User: The target is an Lrp/AsnC family transcriptional regulator from an unclassified Novosphingobium.

Target sequence: MARHKRLEKLGVITGYRTEIALALIRPSIRVMIEMRLARHSTDDFRHLEMLLREDNRVLEAAEISGKMDYYASLCLRDMNELRDFIDNLTGKAPVIEAVNSFVVLHMAKSPIVPPLE

Starting nanobody, numbered sequentially along the chain: QVQLQESGGGLVMTGGSLRLSCAVSGRDIELFSFAWFRQAPGKEREFVSGMDPLFDKTYSADSVKDRFTISRDKTKNTVYLQMNSLKPEDTAVYYCAATNQFSSNTLKSERDYNYWGQGTQVTVSS

The predicted pose of the binder on its target:
């Protein structure tokens, strides 16, 4: 039994991940979005979070500080899908009053798991 | 890398019209929002007109509203500024600017834009 199996039993290791070179499979764009909500109730945040969590095109989402309230990272086919994504999201969550989108022109570093040491 | 090159500046009489062009190379113009800025001698650079193709909107400074129109041609990968009813106070160097940001609000600050052309001179005479 290797040391990593002991760490799994202790809950220190919570899983494993395989990294896929998506660009070799199909064309895609990476987009970062920020959203401001008209209201800041718990129910409005939970609804937005559910919509983002359930959409597989959303890679990461988080409440943020500053002038905007929420952030999401997306992987989409093209700009038409981005337009459709935003229209659908704002239609289902009309509490969203402002959206900023940033198309990633170059990915200098991909997300990684924080080092244990 | 995206590069911007303005053209179409020149001398025009008061009340005349001029169309500026901004040729975009290196990237598809659909990936960007665009604006025109201008700088008169001795003054700070100021916002003129902008467009956000994702949110399908254009907007202009009050001083040029109803006289200047920003547009684009995807097939030529070019952004335009149509300037009508020109006045002597429109005399300036005009700059094309781009950003990879799209916003449901307006982007009127120089700091919102990452890429800039070299500028083209517009002179409006009496």
């Amino acid at each position: 039994m290797a040391r990593h199996k002991r760490l799994e039993k202790l809950g220190v290791i919570t899983g494993y991940r395989t990294e896929i070179a998506l660009a070799l499979i199909r064309p895609s764009i990476r987009v970062m979005i920020e959203m401001r909500l008209a209201r800041h109730s718990t129910d409005d945040f939970r609804h937005l979070e559910m919509l983002l969590r359930e959409d597989n095109r959303v890679l990461e989402a988080a409440e943020i500080s500053g002038k905007m309230d929420y952030y999401a990272s997306l992987c989409l086919r093209d700009m038409n899908e981005l337009r459709d994504f935003i229209d659908n999201l704002t239609g289902k969550a009309p509490v969203i009053e402002a959206v900023n989108s940033f198309v990633v022109l170059h990915m200098a570093k991909s997300p990684i798991v924080p080092p244990l040491e | 890398q995206v590069q911007l090159q303005e053209s179409g500046g020149g001398l025009v009489m008061t009340g005349g019209s001029l169309r500026l062009s901004c040729a975009v190379s290196g990237r598809d113009i659909e990936l960007f929002s665009f604006a025109w800025f201008r700088q008169a001698p001795g003054k700070e650079r100021e916002f003129v007109s902008g467009m956000d193709p994702l949110f399908d909107k254009t907007y202009s400074a009050d001083s040029v509203k109803d006289r200047f129109t920003i547009s684009r041609d995807k097939t030529k990968n070019t952004v335009y500024l149509q300037m009508n009813s020109l006045k002597p106070e429109d005399t300036a160097v005009y700059y094309c600017a781009a950003t990879n940001q799209f916003s449901s609000n307006t982007l009127k600050s120089e700091r919102d834009y990452n890429y800039w052309g070299q500028g083209t001179q517009v002179t409006v005479s009496s």

Reply: All structures and shifts in binding described here come from computation, not measurement.

User: The first mutant is F55E/F102Y. The binder's F55, in CDR2, rests on target I86 and V99. Its F102, in CDR3, contacts target M79, S101 and V103 and pairs backbones with S101. What happens?

Reply: Predicted binding is much weaker. No reliable pose emerges, so the new contacts are unknown. A charge or an added hydroxyl may be costly against this largely nonpolar surface.

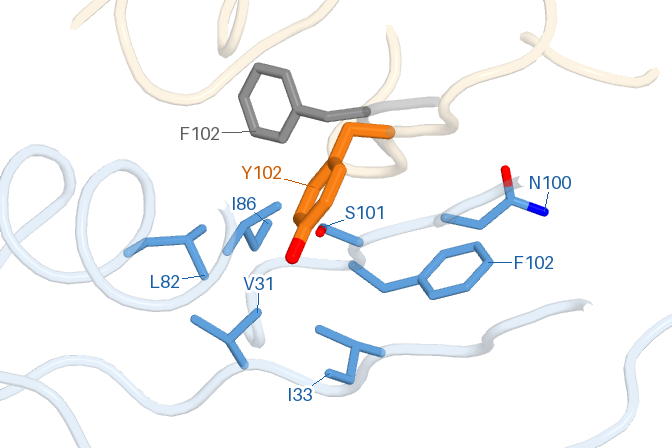
F102Y overlaid on the parent's pose near target L82, I86 and S101, with the old side chain gray, the new one orange and target residues blue. Dashes in these pictures mark polar contacts in a single prediction; the text counts only contacts that most of the models share.

User: What about F102V/S104N? Besides that same ring, it replaces a CDR3 serine that hydrogen-bonds to the backbone of target V99.

Reply: The pair is predicted to be harmful, and its placement is uncertain. Valine may fill too little space, or asparagine may fit poorly beside the target strand.

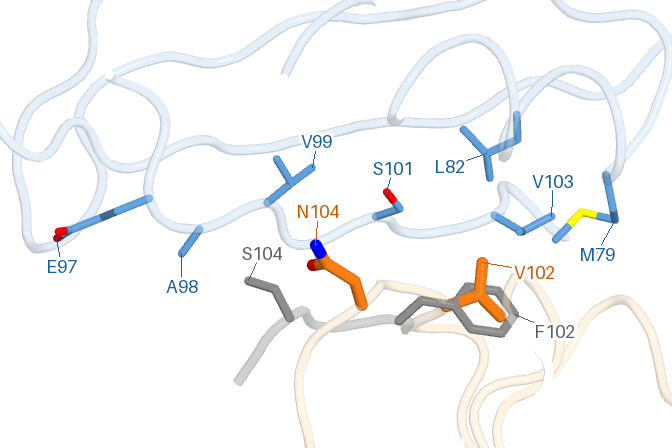
F102V/S104N with target M79, V99, S101 and V103.

User: In P53A/N105L, the old proline grazes target R83, and the asparagine grazes target R36 and A98. Does replacing them matter?

Reply: It is predicted to be harmless but brings no gain, so the parent sequence stays. A53's backbone hydrogen-bonds to target R83 and L105 rests on target A98, while binder F102 stops packing against target S101. These small differences may cancel.

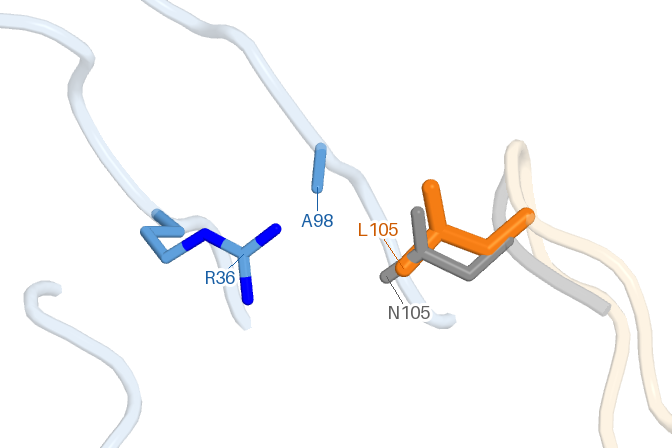
N105L beside target R36 and A98.

User: F55L/Q101W alters the ring lying on target I86 and V99, and a glutamine lying on target F102. How does it fare?

Reply: Predicted binding is weaker, with no dependable pose to explain why. Leucine might cover the helix at target I86 less well, or tryptophan might be too bulky.

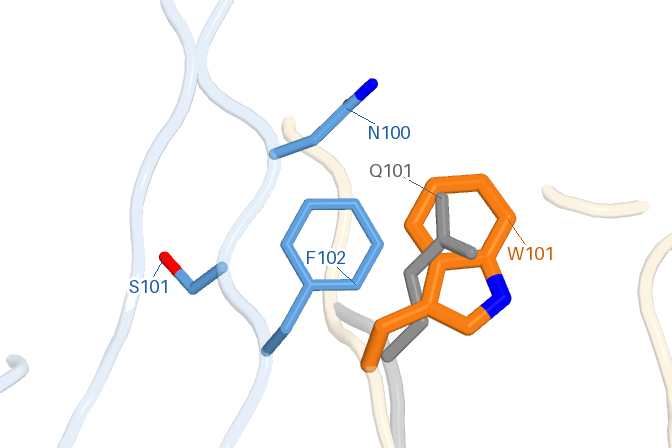
Q101W with target N100, S101 and F102.

User: And L31F/Y115N? Binder L31, in CDR1, contacts target M79, and binder Y115 contacts target L105.

Reply: Predicted binding is about the same, and neither change is kept. F31 reaches target I29, M79 and V103, but N115 has no lasting contact, and binder F102 loses its packing against target S101. The larger residue at 31 may offset those losses.

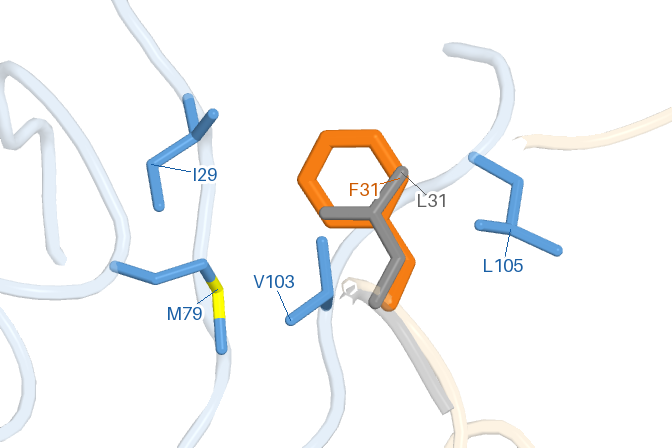
L31F among target I29, M79, V103 and L105.

User: L31E/S104A replaces that leucine on target M79, along with the serine bonded to target V99. What is the result?

Reply: This mutant has weaker predicted binding and cannot be placed with confidence. Glutamate may be ill suited to a nonpolar neighbor, and alanine has no hydroxyl to offer the target backbone.

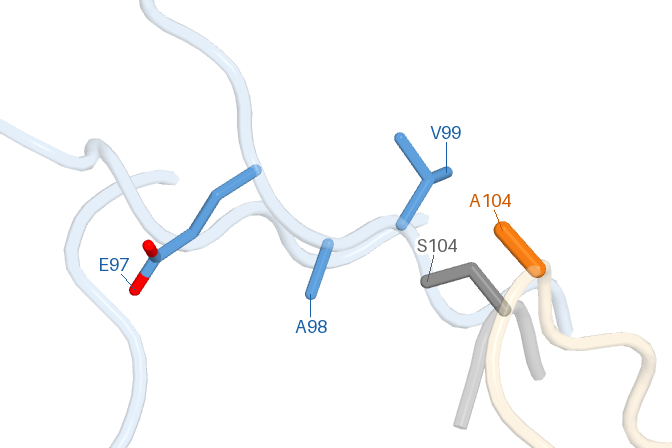
S104A alongside target E97, A98 and V99.

User: Next is F32L/F102Y. Binder F32 leans on target L105, and binder F102 on target M79, S101 and V103.

Reply: Together they are predicted to be very harmful, and the pose is unresolved. Both mutants containing F102Y fare badly, which suggests the hydroxyl is poorly accommodated, though neither isolates it.

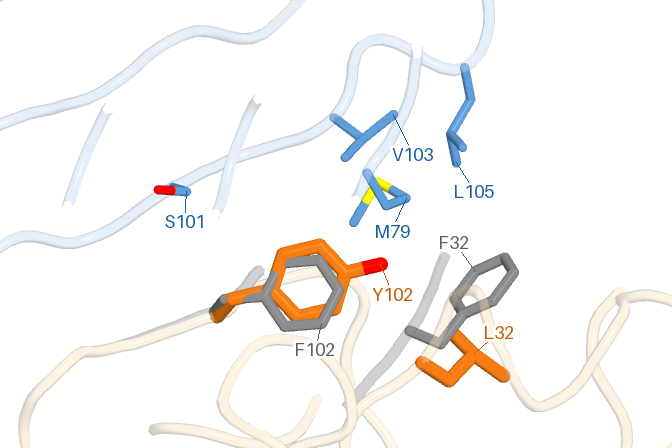
F32L/F102Y with target M79, S101, V103 and L105.

User: What does S104T/N105T do? The serine bonds to the backbone of target V99, and the asparagine only brushes target R36 and A98.

Reply: Predicted binding is much stronger, and this becomes the parent sequence. T104 keeps the hydrogen bonds and also packs against target V99, while T105 skims target E97 and A98. Binder L31 loosens from target M79, and binder F55 from target V99. Threonine at 104 plausibly helps by adding a methyl while retaining the hydroxyl, and its branching suits a strand, but either change could contribute.

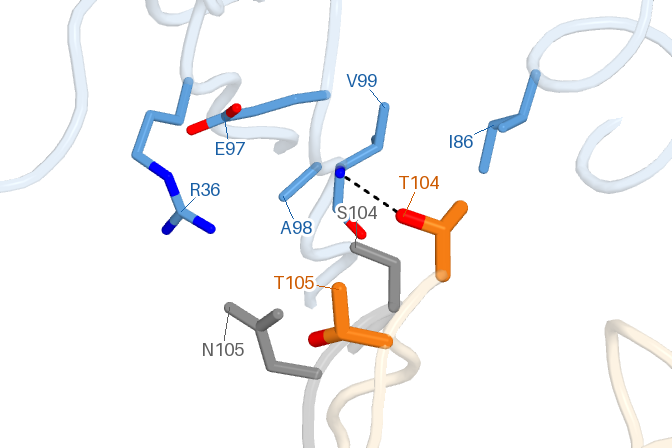
S104T/N105T near target R36, E97, A98 and V99.

User: From there, T104V/T105H replaces both threonines, one bonded to and resting on target V99, the other skimming target E97 and A98. What follows?

Reply: Much weaker predicted binding, without a trustworthy pose. Valine has threonine's shape but no hydroxyl, so a lost hydrogen bond is a reasonable guess, although histidine may also interfere.

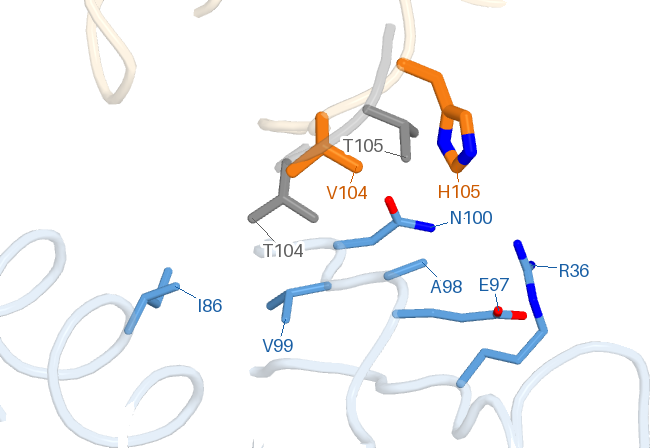
T104V/T105H with target E97, A98, V99 and N100.

User: How about L31D/T105N? The leucine now lightly touches target M79, V103 and L105, and the threonine by target E97 and A98 reverts to asparagine.

Reply: The combination is predicted to be very harmful. D31 only grazes target M79, and N105 grazes target R36 and N100. Such faint contacts explain little. A carboxylate near nonpolar residues may be costly, or T105 may matter more than it appears to.

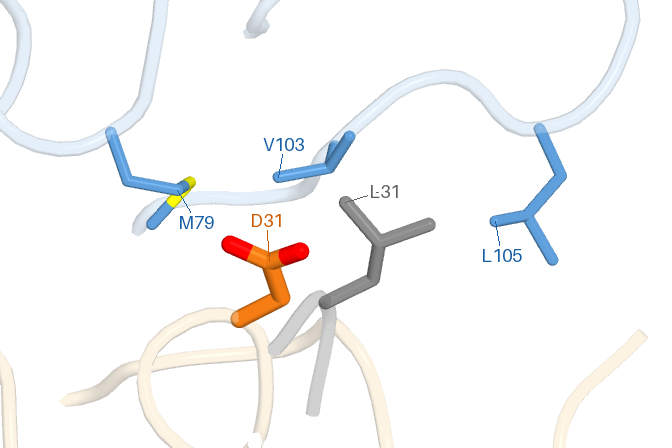
L31D facing target M79, V103 and L105.

User: In L54E/S103L, the leucine sits against target M79, L82 and R83, and the serine hydrogen-bonds to target N100. What is predicted?

Reply: Predicted binding is far weaker, and no pose is convincing. Glutamate probably suits the nonpolar helix face poorly despite the nearby arginine, and a leucine side chain at 103 cannot hydrogen-bond.

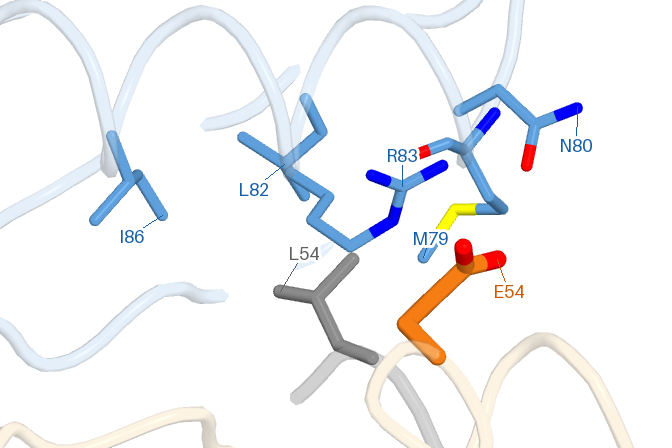
L54E overlaid on the parent's pose beside target M79, L82 and R83.

User: L54W/F102L alters that same helix-facing leucine, plus the phenylalanine that contacts target M79 and V103 and pairs with target S101. How does it compare?

Reply: It is predicted to be very harmful. The contacts cannot be modelled reliably. Tryptophan may crowd the helix, but its effect cannot be separated from the loss of the ring at 102.

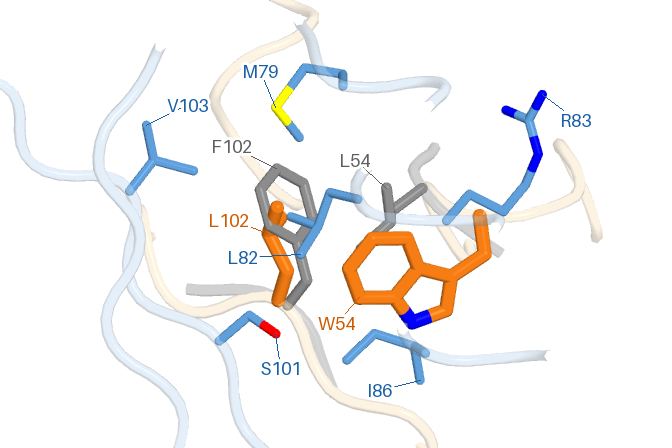
L54W/F102L among target M79, L82, R83 and V103.

User: And Q101M/R111S? The glutamine lies on target F102, while the arginine has no consistent target contact.

Reply: These changes are predicted to be helpful, and both enter the parent sequence. M101 packs against target N100 and F102, and S111 stays out of contact. The binder's own N100 loses its hydrogen bonds to target V103. A flexible, nonpolar methionine probably suits the target's ring better than an amide, though R111S could act indirectly.

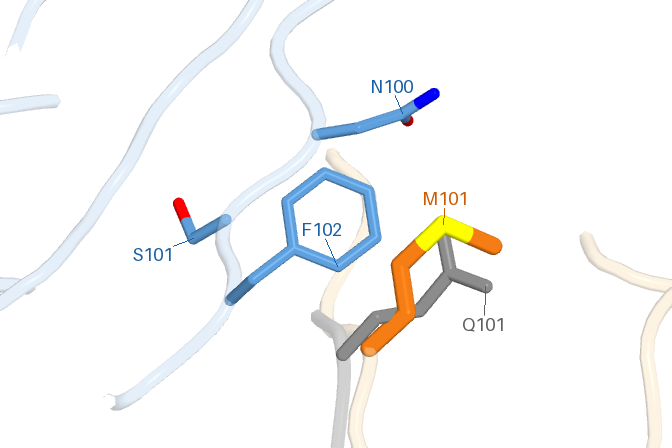
Q101M next to target N100, S101 and F102.

User: What of F102M/T104L? The phenylalanine currently contacts target M79, S101 and V103, and the threonine bonds to and rests on target V99.

Reply: Predicted binding becomes much weaker. Both positions keep their backbone pairing, but M102 packs only against target M79. L104 reaches target I86 and V99 yet lacks threonine's additional hydrogen bond. Binder F55 gains target D87, and binder L54 loses target M79. Extra bulk at 104 may be a poor substitute for the hydroxyl.

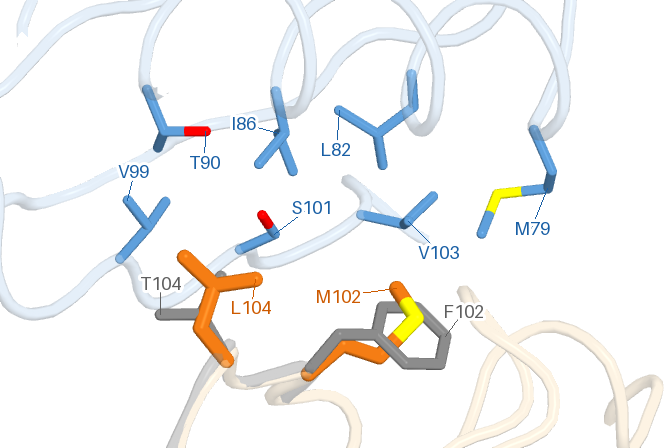
F102M/T104L with target M79, I86, V99 and S101.

User: E30N/F55V replaces a glutamate that just reaches target M79, and the ring now lying on target R83 and I86. What is the effect?

Reply: The mutant is predicted to be harmful. N30 remains marginal, V55 keeps only target R83, and binder L54 loses its packing against target M79 and R83. Valine seems too short to cover the helix and support its neighbor.

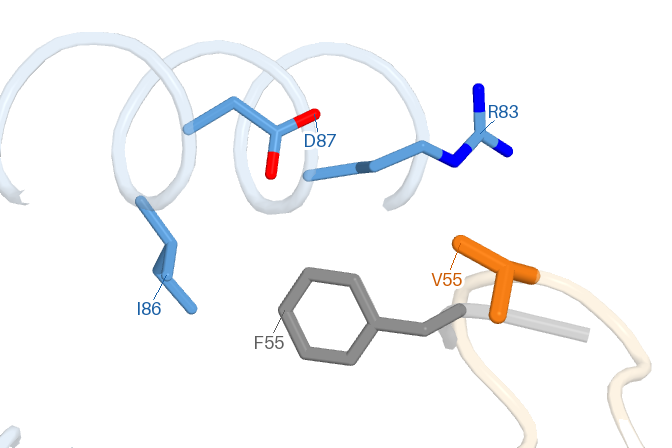
F55V by target R83, I86 and D87.

User: Now N100M/F102L. Binder N100 lightly touches target S101, F102, V103 and L105. Binder F102 rests on target M79, S101 and V103 and pairs with S101.

Reply: Predicted binding is stronger, making this the parent sequence. M100 packs against target L105, while L102 keeps the backbone bond but loses the ring's packing. Binder L31 gains target V103, binder F55 gains target D87, and binder L54 loses target M79. The new nonpolar contact at 100 may outweigh the missing ring. Since F102L is tolerated here, L54W looks the likelier problem in L54W/F102L, although the parent sequences differ.

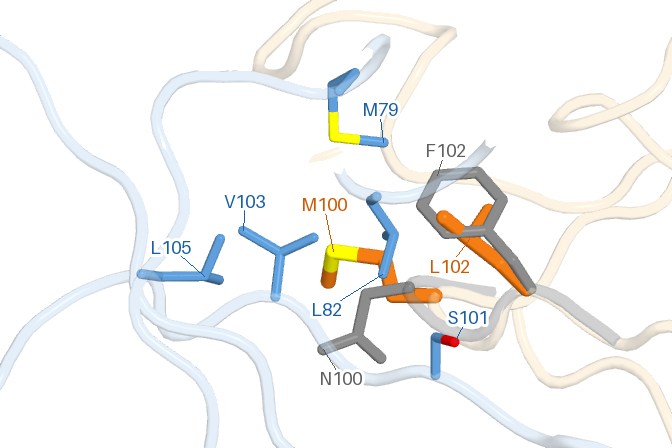
N100M/F102L near target M79, S101, V103 and L105.

User: What happens with M100L/S103R? The methionine rests on target L105, and the serine hydrogen-bonds to target N100.

Reply: This pair is predicted to be very harmful. L100 loses target L105 and merely brushes target F102. R103 still bonds to target N100, but binder K74 now lies close to target R83. Leucine's shorter reach and repulsion between those positive charges may both contribute.

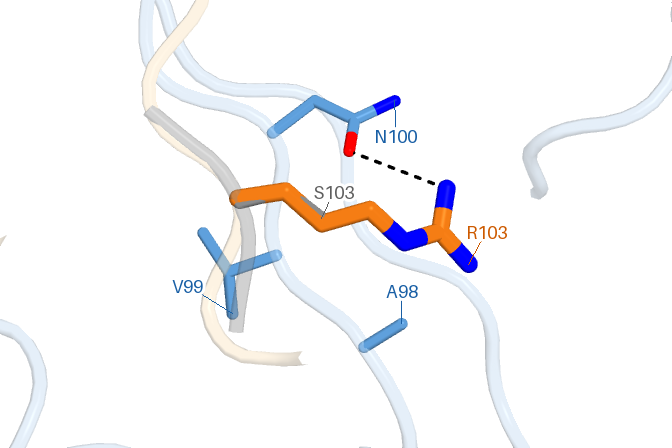
S103R with target A98, V99 and N100.

User: Which design is best overall?

Reply: The one carrying N100M/Q101M/F102L/S104T/N105T/R111S. Its predicted binding is much stronger than the starting nanobody's, and its interface is modelled with confidence.

Final sequence: QVQLQESGGGLVMTGGSLRLSCAVSGRDIELFSFAWFRQAPGKEREFVSGMDPLFDKTYSADSVKDRFTISRDKTKNTVYLQMNSLKPEDTAVYYCAATMMLSTTTLKSESDYNYWGQGTQVTVSS

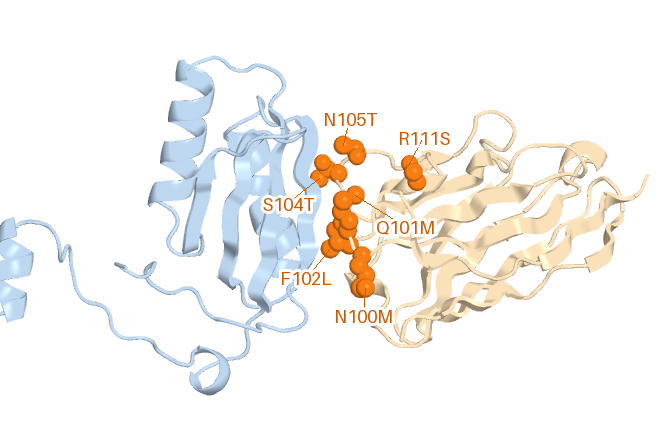
The whole final complex, with the target pale blue, the binder pale orange and side chains that differ from the start as orange spheres.

User: What does this target want from a binder?

Reply: The predictions favor a CDR3 that pairs with the target's strand, joining the backbones of binder 102 and 104 to target S101 and V99. Around that pairing, they favor methionine at 100 to reach target L105 and at 101 to cover target N100 and F102. Small hydroxyl residues suit the next stretch: serine at 103 for target N100, and threonines at 104 and 105 for target V99 and A98. Binder 102 can be phenylalanine or, alongside M100, leucine.

On the target helix, the predictions favor binder L54 against L82 and an aromatic F55 across R83, I86 and D87. In CDR1, a nonpolar residue at 31 meets target V103, and R27 rests on target L105.

They disfavor acidic residues at binder 31, 54 and 55, smaller side chains at 55, tyrosine at 102, extra bulk at 54 or 103, and losing the hydroxyl at 104. Because every change comes paired with another, each of these preferences remains an inference.